# Minibinder mutations at the helical face of a DUF559 protein

## The starting design and its site

The target was a DUF559 domain-containing protein from an unclassified Planctomycetota bacterium, possibly just one domain of it. Every structure and binding effect here was predicted by a model, and none should be taken as an experimental result.

Target sequence: MIKLLEQYLGSINESIYNKKRPRAEGTELITSVIQTFAKENQFGFEREVFLGLTRKTNDYKGLIDIIIIKPDGTRYAIEIDSSNKKWSLEKLIHAHNIGYVPVWIRWHTKIKIEIPKHINLINLIKGK

Starting minibinder, 67 residues: NKVEKAAKEVIDFLKKNASKFKDPKEAQKEFQKLAAKKRGVFSLKQFIKFLPIALSIFFLFLRENYQ

The two are predicted to dock like this:
Amino acid sequence: MIKLLEQYLGSINESIYNKKRPRAEGTELITSVIQTFAKENQFGFEREVFLGLTRKTNDYKGLIDIIIIKPDGTRYAIEIDSSNKKWSLEKLIHAHNIGYVPVWIRWHTKIKIEIPKHINLINLIKGK
Amino acid sequence: NKVEKAAKEVIDFLKKNASKFKDPKEAQKEFQKLAAKKRGVFSLKQFIKFLPIALSIFFLFLRENYQ
């Protein structure tokens, strides 16, 4: 699953870095590709899913960006970030602890924080 | 429809030039460049409609040409 998703995202890597468009549109593009990927493989697709983790600093409910559900019942929790958000990794660790396969999709800025071993990385960051 | 036409044009170009790509990675790089050009022309809404069509046909192209 993760390798095929990475292949889909790699197909639009140049498109998310269009200088003529707002940076926020890159996240919408990535989300759209994941939705297409799920539809083509007959996977379940859910957005902004609460898995029970509340952020201690402001009591905000931690929403996972995307959940993918394979026909065999395997569940993936996906976070998409353009920066080094430790909170996203906290949400993914929580998702892992309750039985999800955690996936971190990084683009735009360099990774400058340690990634826990259980978290699968899809790295779309350009080396330029 | 303009969006469907653009997706077909991208894939027709890849089909015409299929012999130039040694492996699926080379074809993917070319698809990326062509899709990026459409990203510069289409609004976000149009491009989100373009992507499912183009990706679906592109991965079919890969299966047919690079088993």

The design sat against the target through its second and third helices. On helix 2, binder Q28, F31, Q32 and A36 lay along the target stretch from Q7 to E14, and binder R39 formed a salt bridge with target E25. Helix 3 presented mostly hydrophobic side chains, with binder L44, F47, I48, L51, L55 and F59 covering a surface that included target Y8, I12, L29 and V33. Each round mutated the current lead, initially this design, and was compared with it.

## Helix 3 and the polar side of helix 2

Round 1 introduced I48->R, and the variant was predicted to bind more weakly. On binder helix 3, the isoleucine had rested against target S32, whereas the arginine variant could not be placed with confidence. A long, charged side chain may have been hard to accommodate between the helices.

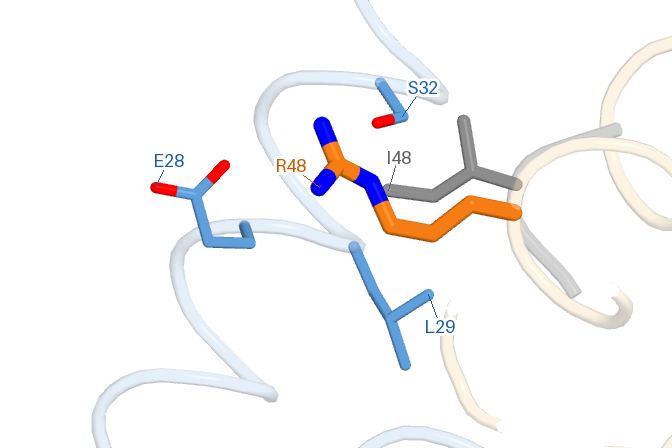
Binder I48->R near target E28, L29 and S32, with the old side chain gray, the new one orange and target residues blue. Here and below, any dashes link polar atoms that lie close in one sampled model; the text follows the consensus of the predictions, so the two can differ.

Round 2 tried I48->N, also predicted to bind more weakly. Again no reliable binding arrangement emerged. Asparagine is close to isoleucine in size but polar, which suggested that the contact with target S32 benefited from a nonpolar surface. The starting design remained the current lead.

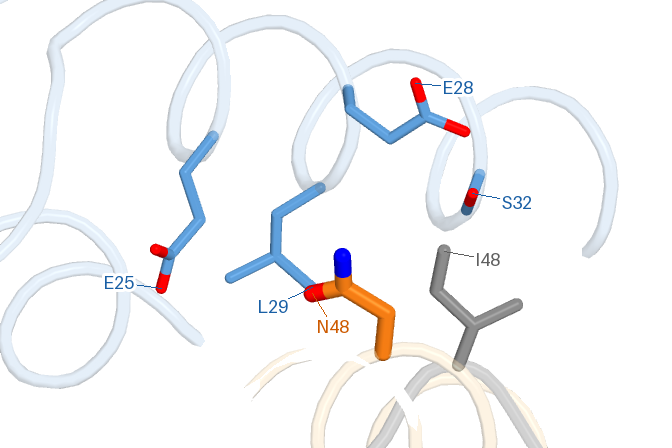
Binder I48->N with target E25, E28, L29 and S32.

In round 3, Q32->N and P52->Q together gave a design predicted to bind more tightly, and it became the current lead. On helix 2, binder Q32 had hydrogen-bonded to the backbone of target G10. The shorter asparagine kept that bond and added bonds to the backbone of target N13 and E14. Binder position 52 only grazed target T36 before and after, although removing a proline may have steadied helix 3. Neither mutation could be credited alone.

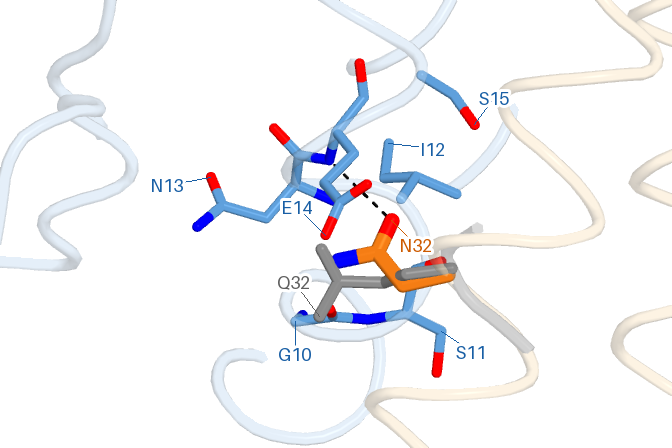
Binder Q32->N beside the target stretch from G10 to S15.

With L44->S in round 4, the design was predicted to bind more weakly. The leucine, early in binder helix 3, had lain across target E25, E28 and L29. Serine offered only a hydrogen bond to target E25, and binder I48 lost its contact with target S32. The new bond apparently did not make up for the lost packing.

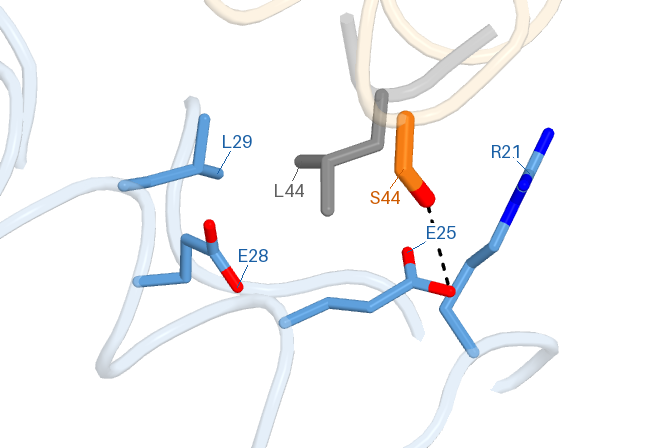
Binder L44->S with target R21, E25, E28 and L29.

Round 5 made L55->V, and the result was predicted to bind more tightly. Leucine had touched target Y8 and V33, while valine touched target Y8 and S11. Binder Q52 also gained hydrogen bonds to target T36 and the backbone of target S32, so the smaller side chain may have let helix 3 settle differently. The valine was carried forward.

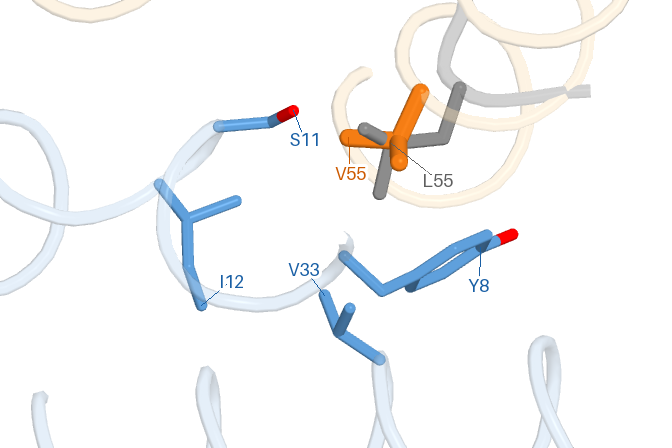
Binder L55->V among target Y8, S11, I12 and V33.

## Contacts along both binding helices

The Q28->F variant of round 6 was predicted to bind much more weakly. On binder helix 2, glutamine had hydrogen-bonded to target S11 and the backbone of target Q7. With phenylalanine, the binder's position became uncertain. A broad, rigid ring may have been a poor fit so close to the target helix.

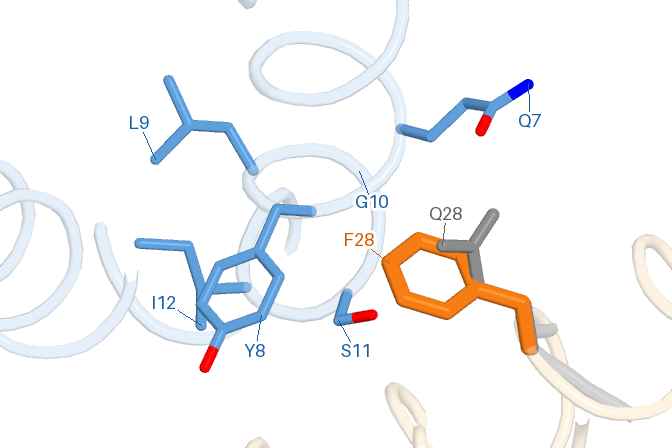
Binder Q28->F, overlaid on the earlier design's pose, beside the target stretch from Q7 to I12.

Round 7 paired A36->L with F59->W, and the pair was predicted to bind far more weakly. Binder A36 had sat against target E14, and binder F59 against target Y8. The variant yielded no dependable complex. Both mutations added bulk, so crowding at either site was plausible.

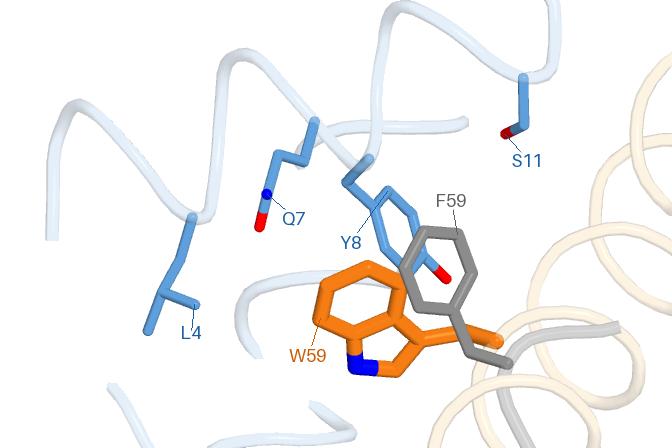
Binder F59->W with target L4, Q7, Y8 and S11.

Round 8 combined K33->M, A35->S and L44->Q, giving a design predicted to bind much more weakly. Binder K33 and A35 on helix 2 had only brushed target E14 and S15, respectively, while binder L44 had packed against target E25 and L29. The new contacts could not be modelled reliably. Losing the leucine was a likely contributor, given round 4, but its effect was not isolated.

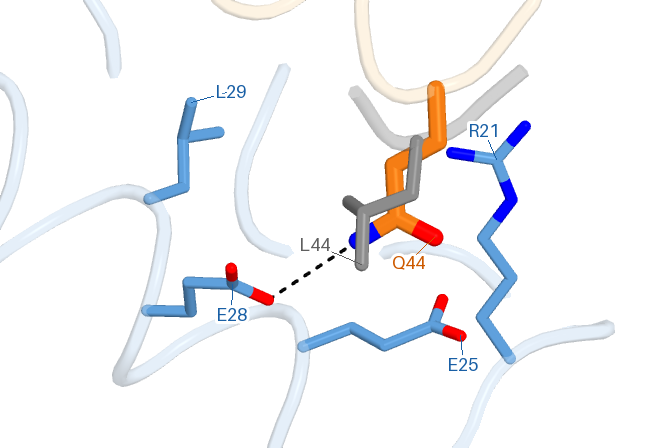
Binder L44->Q with target R21, E25, E28 and L29.

After I48->F in round 9, the binder was predicted to bind far more weakly. In the current lead, the isoleucine lay against target E28 and L29, and the phenylalanine variant found no convincing placement. Together with the arginine and asparagine results, this suggested that the position needed compactness as well as hydrophobicity.

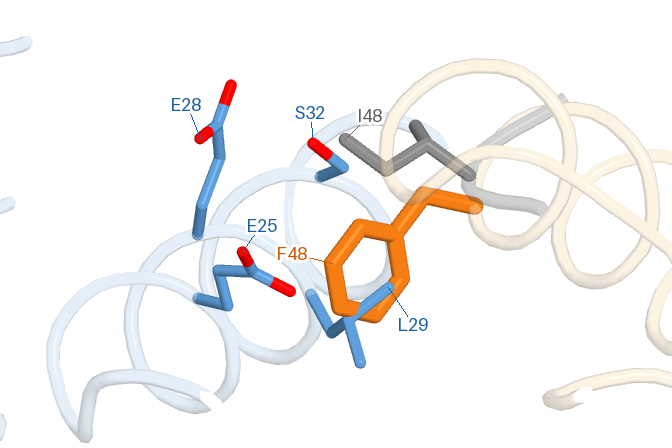
Binder I48->F, superimposed on the earlier design's pose, with target E25, E28, L29 and S32.

Round 10 brought F59->M, which was predicted to bind more tightly and became the current lead. Toward the end of binder helix 3, phenylalanine had touched target Y8, and methionine reached both target Q7 and Y8. Binder F58 gained a contact with target S11 as binder V55 lost one. A flexible side chain probably followed this surface more easily than a ring.

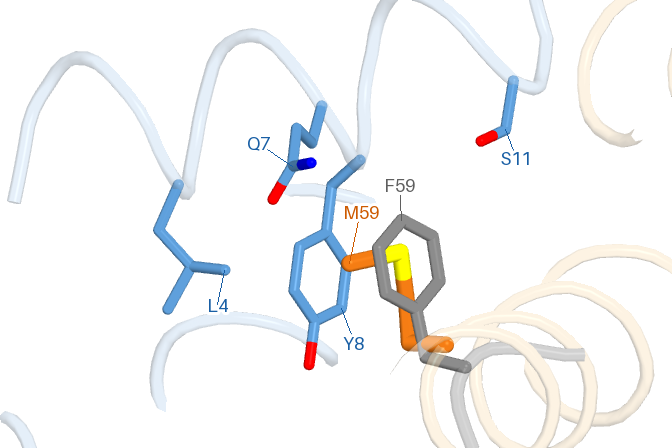
Binder F59->M with target L4, Q7, Y8 and S11.

## Helix 2 and the neighboring hydrophobic face

Round 11 made Q28->N, A36->V and R39->Y, and this design was predicted to bind more tightly. Binder N28 hydrogen-bonded to the backbone of target G10, replacing glutamine's bonds to target Q7 and S11. Binder V36 packed against target S15 as well as E14.

Binder Y39 exchanged arginine's salt bridge with target E25 for a hydrogen bond. It lay against target S15, N18, R21 and L29 and made a backbone hydrogen bond with target R21. A neutral ring plausibly suited a patch carrying both charges, though the three contributions could not be separated. All three mutations were kept.

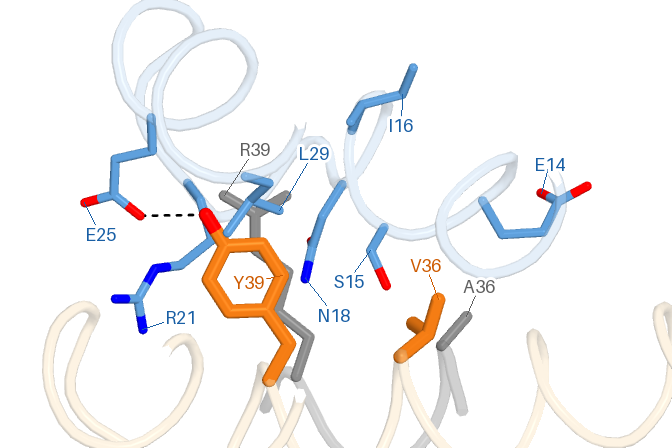
Binder R39->Y and A36->V with target E14, S15, I16, N18, R21, E25 and L29.

The round 12 set, L44->I, F47->Y and V55->M, was predicted to bind more weakly. Each of these helix 3 positions gained something: binder I44 touched target L29, binder Y47 hydrogen-bonded to target S15, and binder M55 extended to target V33 and T36. However, binder L51 stopped packing against target L29, and binder S56 against target E40. The helix may have shifted, but the contacts did not clearly explain the result.

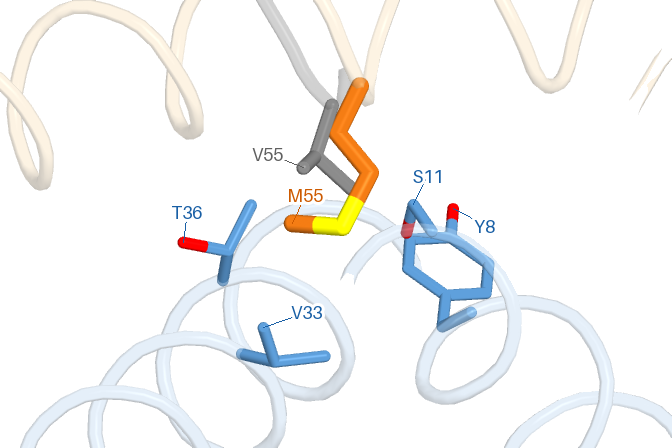
Binder V55->M with target Y8, S11, V33 and T36.

In round 13, N28->M with Y39->E produced a variant predicted to bind much more weakly. Binder M28 traded the hydrogen bond to target G10 for packing against target Q7, G10 and S11. Binder E39 formed a salt bridge with target R21 and a hydrogen bond with target N18, but lacked tyrosine's contacts with target S15, E25 and L29. This round alone could not apportion the loss.

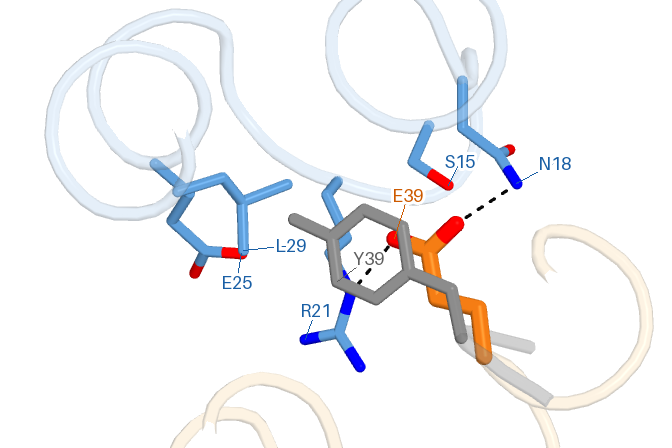
Binder Y39->E with target S15, N18, R21, E25 and L29.

Round 14 tested L44->K, predicted to bind far more weakly. Lysine kept leucine's contact with target E25 and added a salt bridge to target E28. Meanwhile, binder Y39 lost contact with target S15, and binder I48 with target S32. An exposed salt bridge often gains little over solvation by water, and this one may have come at the expense of nearby packing.

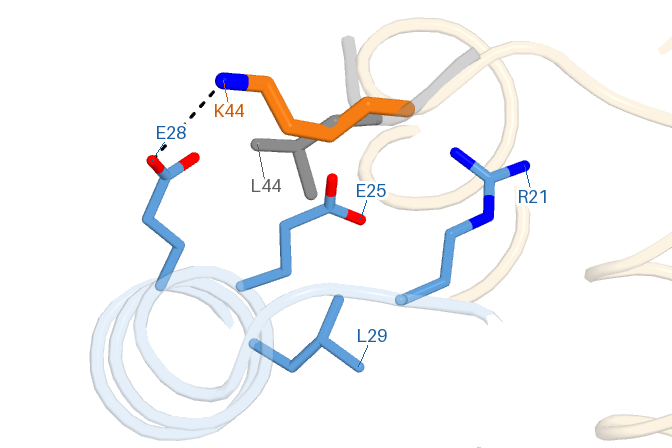
Binder L44->K with target R21, E25, E28 and L29.

## Helix 1 and the length of helix 2

Round 15's F13->Y was predicted to bind about as tightly as the current lead and was not kept. This position lay on binder helix 1, where neither ring made a lasting contact with the target, so the added hydroxyl had no evident partner there.

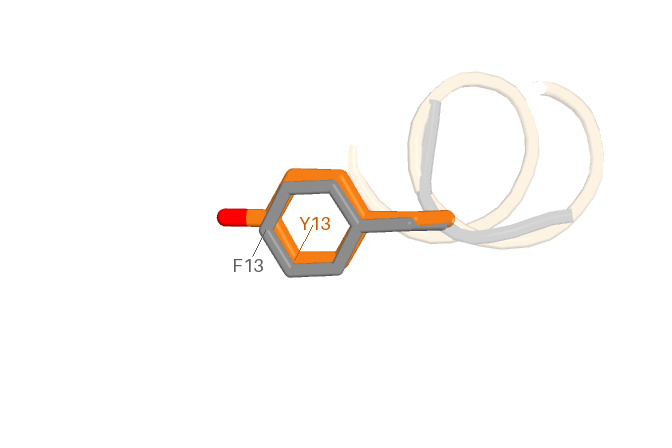
Binder F13->Y, with no target residue near enough to be drawn.

With N32->D in round 16, the design was predicted to bind much more weakly. Aspartate retained the hydrogen bonds to the backbone of target N13 and E14 but lost the one to target G10. It also placed a negative charge near target E14. Since the two side chains are almost the same shape, repulsion and the loss of the amide's hydrogen-bond donor were the likely causes.

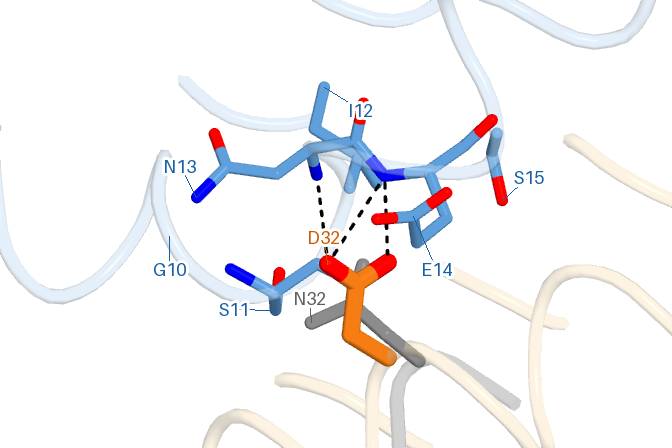
Binder N32->D beside the target stretch from G10 to S15.

Round 17 made Y39->E alone, and it was predicted to bind far more weakly. The salt bridge to target R21 formed again, and the contacts with target S15, E25 and L29 again disappeared. Binder F42, in the loop, also lost its backbone hydrogen bond to target R21. Glutamate probably covered too little of this patch, and its charge may have been unfavorable near target E25.

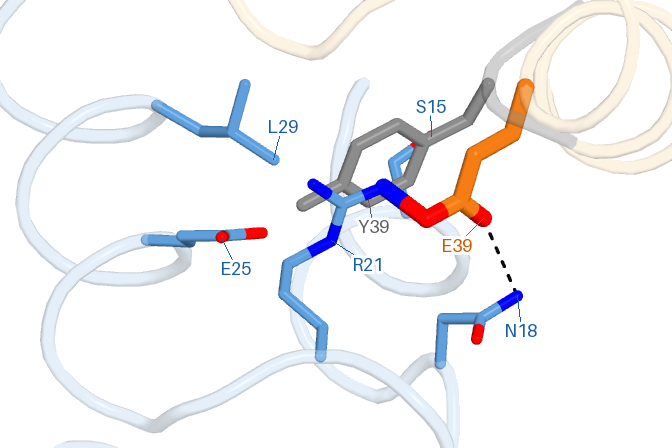
Binder Y39->E on its own, with target S15, N18, R21, E25 and L29.

In round 18, N28->M alone was predicted to bind neither more tightly nor more weakly, and the asparagine stayed. Packing against target Q7, G10 and S11 apparently compensated for the lost hydrogen bond to target G10. The drop in round 13 therefore pointed to binder position 39.

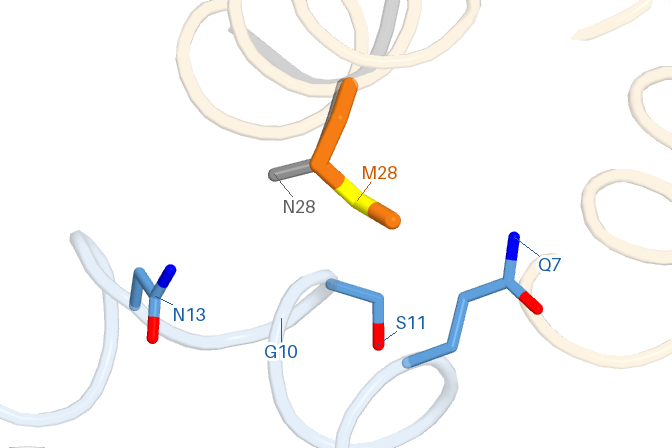
Binder N28->M with target Q7, G10, S11 and N13.

## The interface as a whole

The best design was the one from round 11, carrying Q28->N, Q32->N, A36->V, R39->Y, P52->Q, L55->V and F59->M. Its interface was modelled with confidence, and it was predicted to bind far more tightly than the starting design.

Its sequence: NKVEKAAKEVIDFLKKNASKFKDPKEANKEFNKLAVKKYGVFSLKQFIKFLQIAVSIFMLFLRENYQ

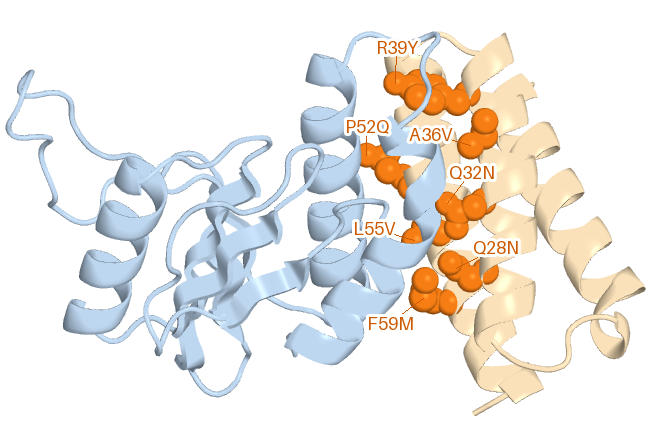
The whole complex, with the target pale blue, the binder pale orange and side chains changed from the start shown as orange spheres.

On binder helix 2, the predictions favored a neutral amide, asparagine, at position 32, bonding to the backbone of target G10, N13 and E14. They favored tyrosine at 39, spanning target S15, N18, R21, E25 and L29, alongside valine at 36, although these two arrived together. Binder position 28 accepted asparagine or methionine, but not phenylalanine.

On binder helix 3, they favored aliphatic side chains of moderate size: leucine at 44 against target E25, isoleucine at 48 against target S32, and valine at 55 and methionine at 59 around target Y8. Binder F31, F47 and L51 supplied further packing, and binder S56 a hydrogen bond to target E40.

The predictions argued against acidic residues at binder positions 32 and 39, polar or charged residues at 44 and 48, and a ring at 48. Neither salt bridge introduced along the way made up for the side chain it replaced.